# Fitting a minibinder to ribosome maturation factor RimM

This site on RimM from Lacticaseibacillus paracasei poses a mixed chemical problem. A strand edge offers backbone hydrogen bonds, while prolines and aliphatic side chains form a nonpolar surface among charged residues. A binder has to cover that surface without stranding the polar groups around it.

Target sequence: MPDYYDIGTIVNTHGIRGEVRVLVTTDFPADRFKVGNTVYVATSPKTALTIQSVREHKGLTLLTFKDYTDINQVLPFKGKKLQVTETALQPLDEGSYYYKDIIGLTVIDEQGQTLGKVNEILSPGPNDVWVIPRSGKSDILLPFLKSVVQSIDLDQKVAHVIVPEGLIDDAD

Starting minibinder, 74 residues: MTVLEKSDMFIDKALEMAGLKLKDVMYRLYEQEYEEKNVLAMFLEIYDAKTKKEKAFFFGIYEKGRLRAFQVNR

Modelled complex:
């Protein structure tokens, strides 16, 4: 009765603990590969699986499935299509700030100390990471979270932050 | 170490720090290499396997052979 839609192909296993490598064929992978979602392997009959973990590496999506913790349980899935039913859509919000507005901001901590300027932004997901270089020291890698970045003043080009304890790794 | 091995180390450390067992959770790992500086930046979302509610959120940095993990609020 339900229509099934291909979202990828299980191309290989990874390790011995039931992780599989998936070549994604959907236009909306973030919506399809969400932990807790039910997906189907195109076995005969189809095998319903609950996604337990998701990560991406070198253009492949790596998944584990609840209760499939051993390579022997997932080897039969190699070469099979991975499918969903048509109801797996979620809305996404757009970001509030442009890249160009964040690069060059002076970052000030809760004691009023200038930490430096944002030089680059990493976007691993779900949040960005601000890279703040320092002369003769390691870069500060500051996660762009509401608990960390308290305010951004685009007119004065300043961001006020609370630095997580231990995040700044200075030599003793 | 490979990116996947560093990420596995981060996942294990985060679960230990949160006092959670792998069988009781679902999780999603995000990562990006900053190759010019030989740094791996990571986020980990951890959910209760039964309720599907978020249990923990971690930021991780692998740099100079050391993993640093921080439980954070988003």
């Amino acid at each position: 009765m339900p229509d099934y839609y291909d979202i990828g192909t299980i191309v290989n296993t990874h390790g011995i603990r039931g992780e599989v490598r998936v070549l994604v064929t959907t236009d909306f992978p973030a919506d399809r590969f969400k932990v807790g979602n039910t997906v189907y392997v195109a076995t005969s009959p189809k095998t319903a699986l609950t996604i337990q973990s998701v990560r991406e590496h070198k253009g492949l999506t790596l998944l584990t499935f609840k209760d499939y913790t051993d390579i022997n349980q997932v080897l039969p899935f190699k070469g099979k299509k991975l499918q969903v039913t048509e109801t797996a859509l979620q809305p996404l919000d757009e970001g509030s700030y442009y890249y160009k507005d964040i690069i060059g901001l002076t970052v000030i901590d809760e004691q009023g100390q200038t930490l430096g300027k944002v030089n680059e932004i990493l976007s691993p997901g779900p949040n960005d990471v601000w890279v703040i270089p320092r002369s003769g020291k390691s870069d500060i890698l500051l996660p762009f979270l509401k608990s960390v970045v308290q305010s951004i003043d685009l007119d004065q080009k300043v961001a006020h932050v609370i630095v997580p304890e231990g995040l700044i790794d200075d030599a003793d | 170490m490979t990116v996947l091995e560093k990420s596995d180390m981060f996942i294990d450390k985060a679960l230990e720090m949160a006092g959670l067992k792998l069988k009781d959770v679902m999780y999603r790992l995000y990562e990006q290499e900053y190759e010019e500086k030989n740094v791996l930046a990571m986020f980990l979302e951890i959910y209760d396997a039964k309720t599907k509610k978020e249990k923990a959120f971690f930021f991780g940095i692998y740099e100079k052979g050391r993993l640093r993990a921080f439980q954070v609020n988003r």

The structures here are predicted and the binding outcomes are computed from them, so neither is measured.

In the starting model, binder strand 1 pairs with the target backbone at Gln52 and Val54, and the binder's sheet covers the regions around target Pro126 and Pro143. Each design is built from and compared with the reference, meaning the best design so far.

## 1. Leu22→Phe and Tyr27→Phe

In the presence of Leu22→Phe and Tyr27→Phe, predicted binding appears essentially unaffected. In a binder loop, Phe22 keeps the backbone hydrogen bond to target Gln52 and adds packing against it. On binder strand 1, Phe27 still pairs with target Gln52 and Val54 and rests on Ser53. That pairing uses backbone atoms, which may explain why the tyrosine hydroxyl seems dispensable. The starting design remains the reference.

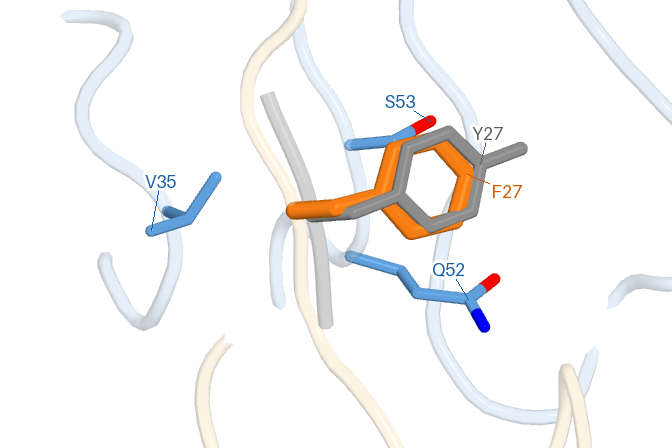
Tyr27→Phe beside target Val35, Gln52 and Ser53, with the old side chain gray, the new one orange and target residues blue. Throughout, dashed lines are the polar contacts of just the one model drawn; the description keeps to bonds found in a majority of the models.

## 2. Tyr30→Pro and Arg68→Met

The variant with Tyr30→Pro and Arg68→Met is predicted to be affinity-lowering. Tyr30, on binder strand 1, lies across target Pro124, Gly125 and Pro126, whereas proline reaches only Gly125 and generally suits strands poorly. On binder strand 4, methionine cannot replace arginine's hydrogen bonds to the backbone of target Gly166 and Leu167. Either loss could matter, and neither substitution is kept.

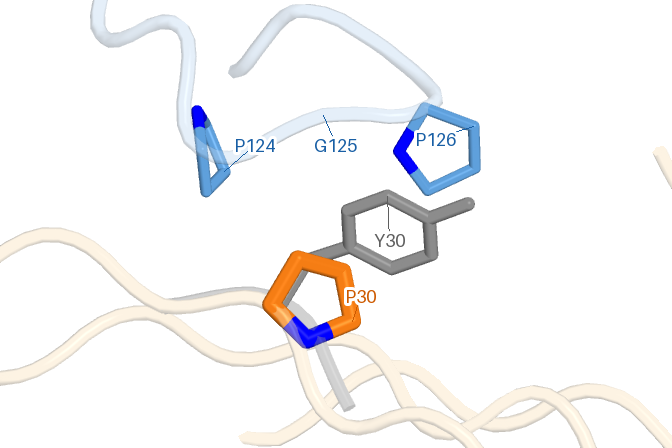
Tyr30→Pro beside target Pro124, Gly125 and Pro126.

## 3. Tyr34→Arg

Against the target, the Tyr34→Arg variant is predicted to perform better than the reference. On binder strand 1, tyrosine hydrogen-bonds to target Glu120 and touches Leu122 and Val131. Arginine keeps that nonpolar contact and forms salt bridges with target Glu120 and Asp139. Its long, positively charged side chain seems well matched to this acidic patch, even though binder Lys37 lets go of target Asp139 and binder Val39 leaves target Leu141. This design becomes the reference.

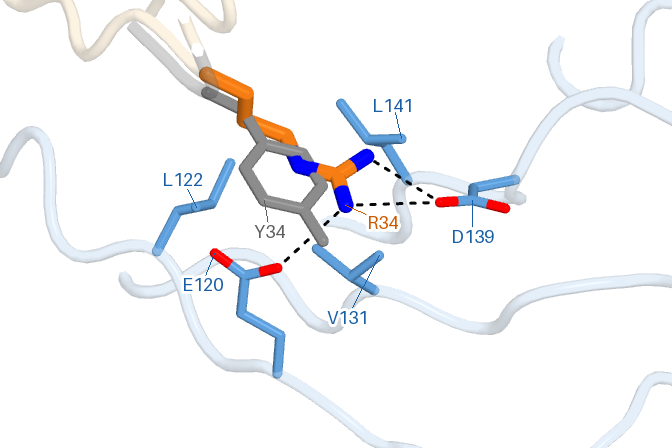
Tyr34→Arg among target Glu120, Leu122, Val131, Asp139 and Leu141.

## 4. Arg34→Lys

In the presence of Arg34→Lys, modelled binding appears diminished. Lysine retains the salt bridge to target Glu120 but loses Asp139, Leu122 and Val131. Binder Lys37 returns to target Asp139, while binder Glu36 sits near the like charge of target Glu120. Positive charge alone seems insufficient, and arginine's broader reach probably matters. The binder keeps Arg34.

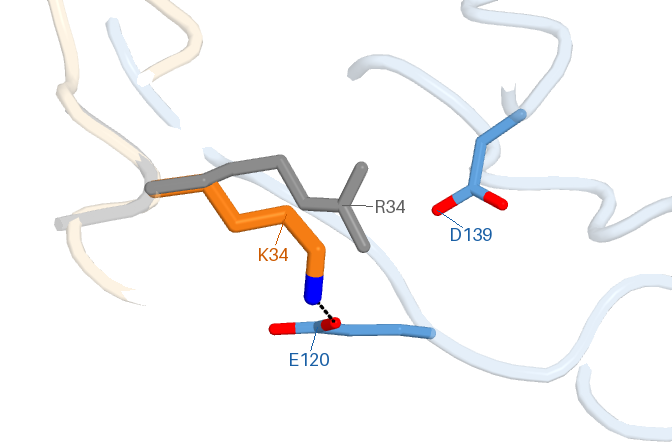
Arg34→Lys near target Glu120 and Asp139, with the old binder overlaid on the new pose.

## 5. Tyr30→Gln and Phe70→Tyr

The variant with Tyr30→Gln and Phe70→Tyr is computed to be affinity-lowering. Binder Gln30 touches target Gly125 but neither flanking proline. On binder strand 4, Tyr70 preserves the packing against target Gly166 and Leu167 and adds a hydrogen bond to the Gly166 backbone. The lost proline coverage is the likelier cost, although the substitutions are not tested apart. Both are dropped.

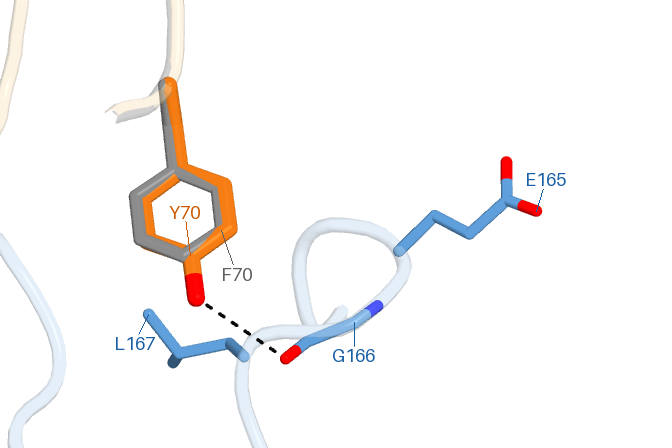
Phe70→Tyr near target Glu165, Gly166 and Leu167, with the old binder overlaid on the new pose.

## 6. Ala41→Arg and Glu63→Leu

Against the target, the variant with Ala41→Arg and Glu63→Leu is predicted to perform far worse than the reference. Ala41, on binder strand 2, only grazes target Leu122, Pro124 and Leu141, and Glu63, on binder strand 3, has marginal contact with target Ser138. The variant cannot be placed reliably on the target, so its contacts are unknown. A bulky charge in a small nonpolar space is one possible cause. The reference stands.

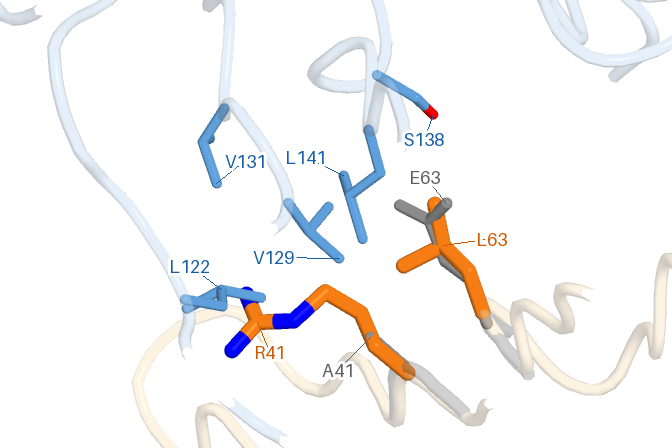
Ala41→Arg and Glu63→Leu overlaid on the earlier pose, near target Leu122, Val129, Val131, Ser138 and Leu141.

## 7. Arg28→Gln and Val72→Met

In the presence of Arg28→Gln and Val72→Met, predicted binding appears enhanced. Arg28, on binder strand 1, contacts the target in the starting model but has no consistent partner in the reference. Glutamine there settles against target Val54. In the binder's terminal loop, Met72 keeps valine's contact with target Leu145 and extends to Pro164, as a longer nonpolar chain can. Either gain may contribute, and both substitutions enter the reference.

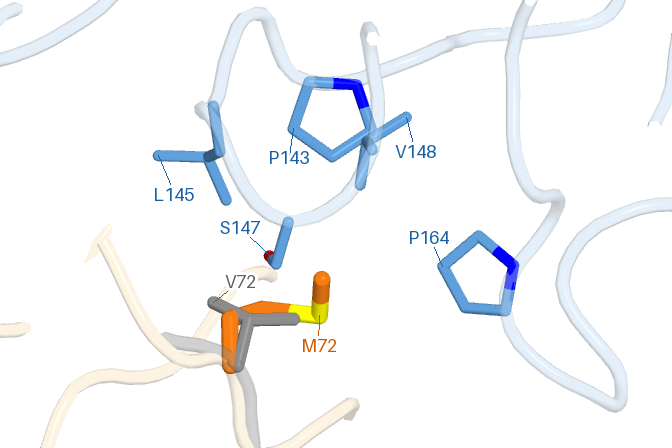
Val72→Met near target Pro143, Leu145, Val148 and Pro164, with the old binder overlaid on the new pose.

## 8. Phe43→Ile and Arg68→His

The variant with Phe43→Ile and Arg68→His is predicted to be strongly affinity-lowering. Phe43, on binder strand 2, contacts target Pro124, Pro126, Asn127, Val129 and Pro143, of which the smaller isoleucine retains only Pro126 and Asn127. Binder His68 still touches target Asp169 but loses the hydrogen bonds to the Gly166 and Leu167 backbone. Binder Phe57 and Arg66 also lose target Pro126 and Asp169, respectively. Packing and polar losses may both contribute, and the pair is discarded.

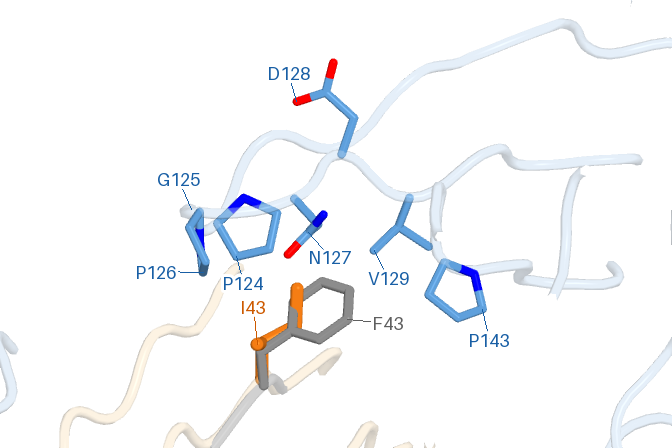
Phe43→Ile among target Pro124, Pro126, Asn127, Val129 and Pro143.

## 9. Phe57→Val

Against the target, the Phe57→Val variant is computed to perform far worse than the reference. From binder strand 3, the phenyl ring reaches target Pro126 and Leu145, while valine makes no lasting contact. Both residues are nonpolar and suit strands, so the missing property is probably the ring's reach and surface. The binder keeps Phe57.

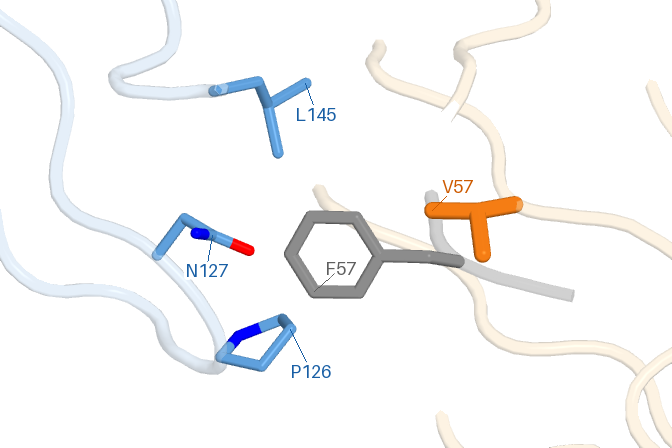
Phe57→Val near target Pro126, Asn127 and Leu145.

## 10. Phe57→Asn

In the presence of Phe57→Asn, predicted binding appears greatly diminished. The short, polar asparagine also fails to hold target Pro126 and Leu145. Binder Met26, Phe59 and Met72 lose some packing as well, and binder Glu63 approaches the like-charged target Asp169. Together with valine, this suggests that the position needs a large ring. The reference is unchanged.

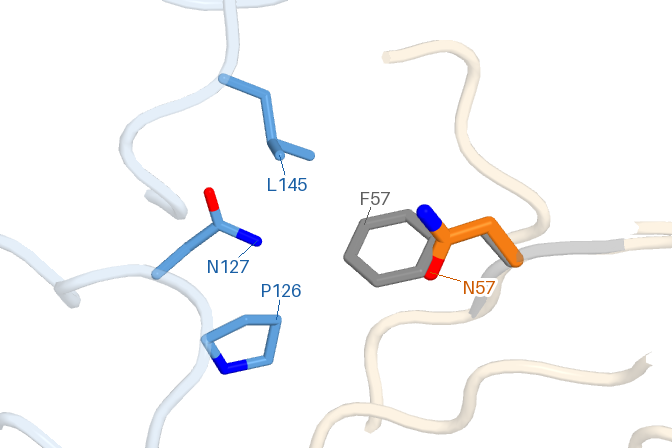
Phe57→Asn near target Pro126, Asn127 and Leu145.

## 11. Arg34→Ile and Phe57→Tyr

The variant with Arg34→Ile and Phe57→Tyr is modelled as affinity-lowering. Binder Ile34 still touches target Leu122 and Val131 but cannot form salt bridges with Glu120 and Asp139, though binder Lys37 picks up the latter. Binder Tyr57 preserves the ring contacts and adds a hydrogen bond to target Asn127. The lost charge is the more plausible cause, but tyrosine's own effect is unresolved. Neither substitution is carried forward.

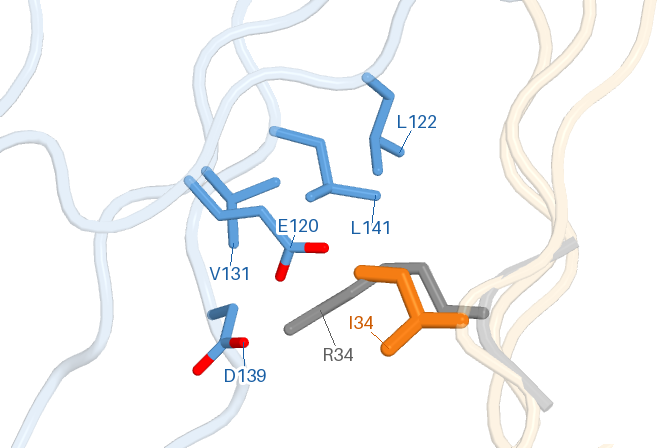
Arg34→Ile among target Glu120, Leu122, Val131, Asp139 and Leu141.

## 12. Tyr30→Glu and Arg34→Gln

Against the target, the variant with Tyr30→Glu and Arg34→Gln is expected to perform worse than the reference. Binder Glu30 retains target Gly125 and Pro126 but loses Pro124. Binder Gln34 hydrogen-bonds to target Glu120 and touches Leu122, giving up Val131 and the salt bridges. Binder Lys37 again takes over target Asp139, while binder Leu22 and Met26 shed contacts. Thinner packing and weaker charge pairing could both be responsible, and the pair is set aside.

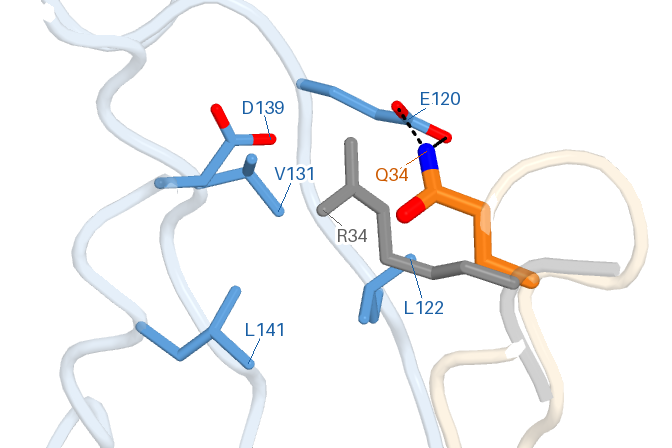
Arg34→Gln among target Glu120, Leu122, Val131, Asp139 and Leu141.

## 13. Tyr30→Leu and Gln32→Glu

In the presence of Tyr30→Leu and Gln32→Glu, computed binding appears sharply diminished. Binder Leu30, although nonpolar, touches only target Gly125. Further along strand 1, binder Glu32 keeps glutamine's packing against target Leu122 and Pro124 and its hydrogen bond to the Ser123 backbone. The contacts do not fully explain so large a drop, and placing a charge against nonpolar residues may add a cost. Neither substitution is kept.

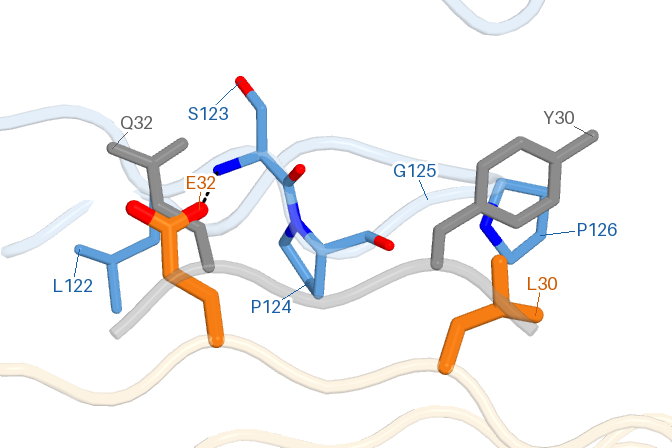
Tyr30→Leu and Gln32→Glu along target Leu122 through Pro126.

## 14. Leu22→Arg and Asn73→Leu

The variant with Leu22→Arg and Asn73→Leu is predicted to be strongly affinity-lowering. These binder loop positions lose their backbone hydrogen bonds to target Gln52 and Ser147, respectively. Binder Arg22 finds no stable partner, and Leu73 instead leans on target Leu145. Contacts also rearrange around binder strands 3 and 4, with gains as well as losses. This suggests a shifted backbone but does not identify which substitution is responsible. The reference stands.

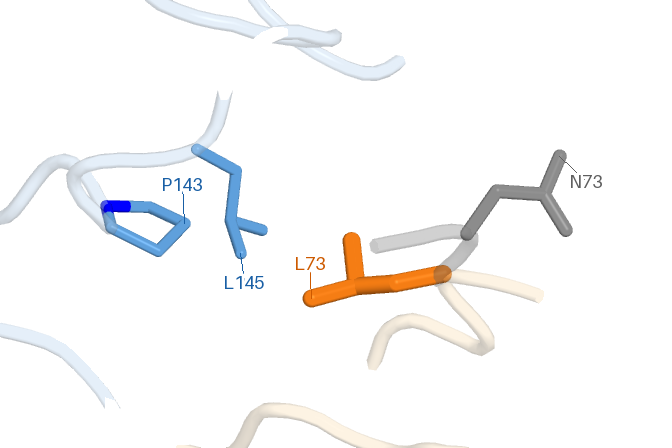
Asn73→Leu near target Pro143 and Leu145, with the old binder overlaid on the new pose.

## 15. Ala41→Val and Ala49→Arg

Against the target, the variant with Ala41→Val and Ala49→Arg is predicted to perform better than the reference. Binder Val41 packs against target Leu122, which alanine only grazes, so modest nonpolar bulk may fit where arginine does not. In a binder loop, Arg49 brushes target Gln52, whereas alanine has no regular partner. Binder Gln28 gains hydrogen bonds to the backbone of target Phe33 and Val35, while binder Leu22 and Val25 lose theirs to target Gln52. The credit cannot be divided, and both substitutions join the reference.

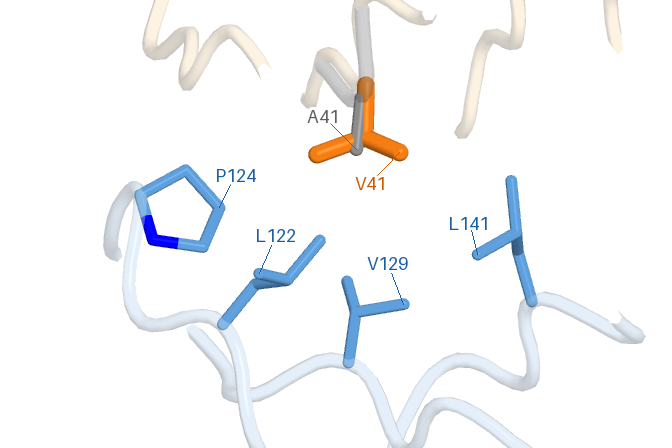
Ala41→Val among target Leu122, Pro124, Val129 and Leu141.

## 16. Leu29→Ser and Phe43→Met

In the presence of Leu29→Ser and Phe43→Met, modelled binding appears diminished. On binder strand 1, Ser29 preserves the backbone pairing with target Val54 and the contact with Arg55. Binder Met43 covers most of the ring's footprint but misses target Val129. New contacts from binder Glu45 and Arg74 apparently do not compensate. Flexible methionine may fill the site less well, though the smaller serine could also contribute. Both are dropped.

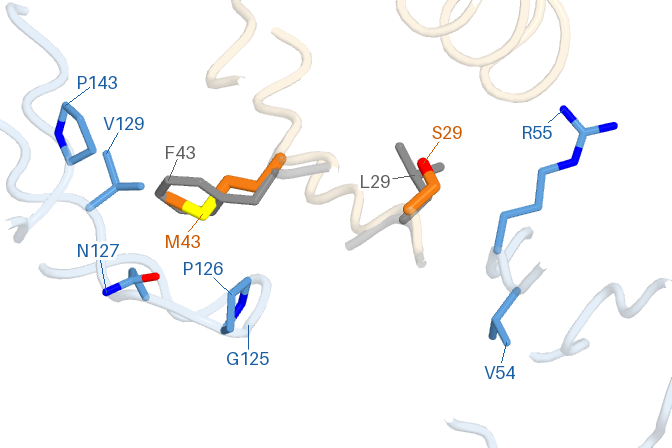
Leu29→Ser and Phe43→Met with target Val54, Arg55, Pro126, Asn127, Val129 and Pro143.

## 17. Leu29→Phe and Phe43→His

The variant with Leu29→Phe and Phe43→His is computed to be strongly affinity-lowering. Binder Phe29 keeps leucine's contacts with target Val54 and Arg55. Binder His43 touches target Pro126 and hydrogen-bonds to Asn127 but loses Pro124, Val129 and Pro143. A smaller, polar ring probably suits this largely nonpolar patch poorly, although a cost at binder position 29 cannot be excluded. The reference is unchanged.

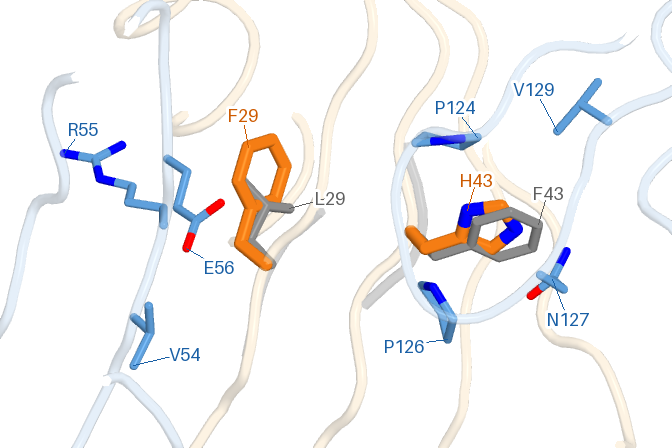
Leu29→Phe and Phe43→His with target Val54, Arg55, Pro124, Pro126, Asn127 and Val129.

## 18. Arg74→Leu

Against the target, the Arg74→Leu variant is predicted to perform worse than the reference. The binder's terminal arginine only skims target Pro126 and Leu145, and leucine has no persistent contact. Elsewhere, binder Phe59, Met72 and Asn73 lose target Leu141, Pro164 and Ser147, respectively. The effect may therefore be indirect, through the placement of the tail. The binder keeps Arg74.

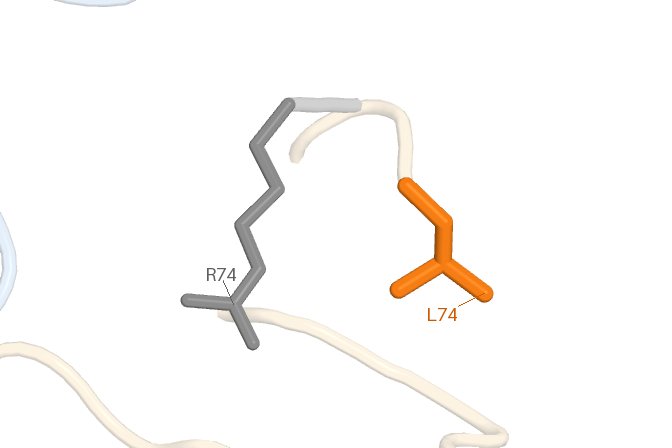
Arg74→Leu, with the old binder overlaid on the new pose and no target residue near enough to draw.

## The best design and what RimM asks of a binder

Design 15 is the best overall, carrying Arg28→Gln, Tyr34→Arg, Ala41→Val, Ala49→Arg and Val72→Met. It is predicted to bind far better than the starting design, and its interface is modelled with confidence.

Final sequence: MTVLEKSDMFIDKALEMAGLKLKDVMYQLYEQEREEKNVLVMFLEIYDRKTKKEKAFFFGIYEKGRLRAFQMNR

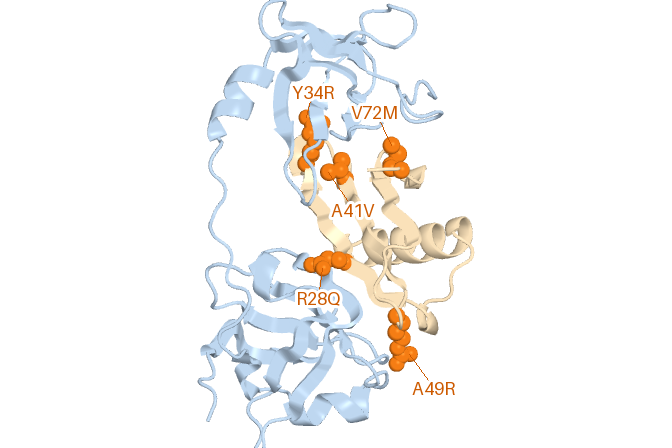
The final complex, with the target pale blue, the binder pale orange and side chains that differ from the start as orange spheres.

The predictions favor aromatic coverage around target Pro126, supplied by binder Tyr30, Phe43 and Phe57. The evidence is cleanest at position 57, which is changed on its own. They also favor arginine at binder position 34, where it spans target Glu120 and Asp139 while lying against Leu122 and Val131.

Somewhat larger nonpolar side chains appear useful at binder positions 41 and 72, although Val41 arrives together with Arg49, and Met72 with Gln28. The modelled interface also rests on strand pairing through binder residues 27 and 29, nonpolar packing by binder Phe59 and Phe70, and hydrogen bonds from binder Arg68 to the target backbone.

The predictions disfavor shrinking binder Phe57, exchanging Arg34 even for lysine, and putting leucine at the terminus. Paired substitutions further caution against smaller or more polar residues at binder positions 30 and 43, and against new charges at positions 32 and 41, which face the target's nonpolar surface.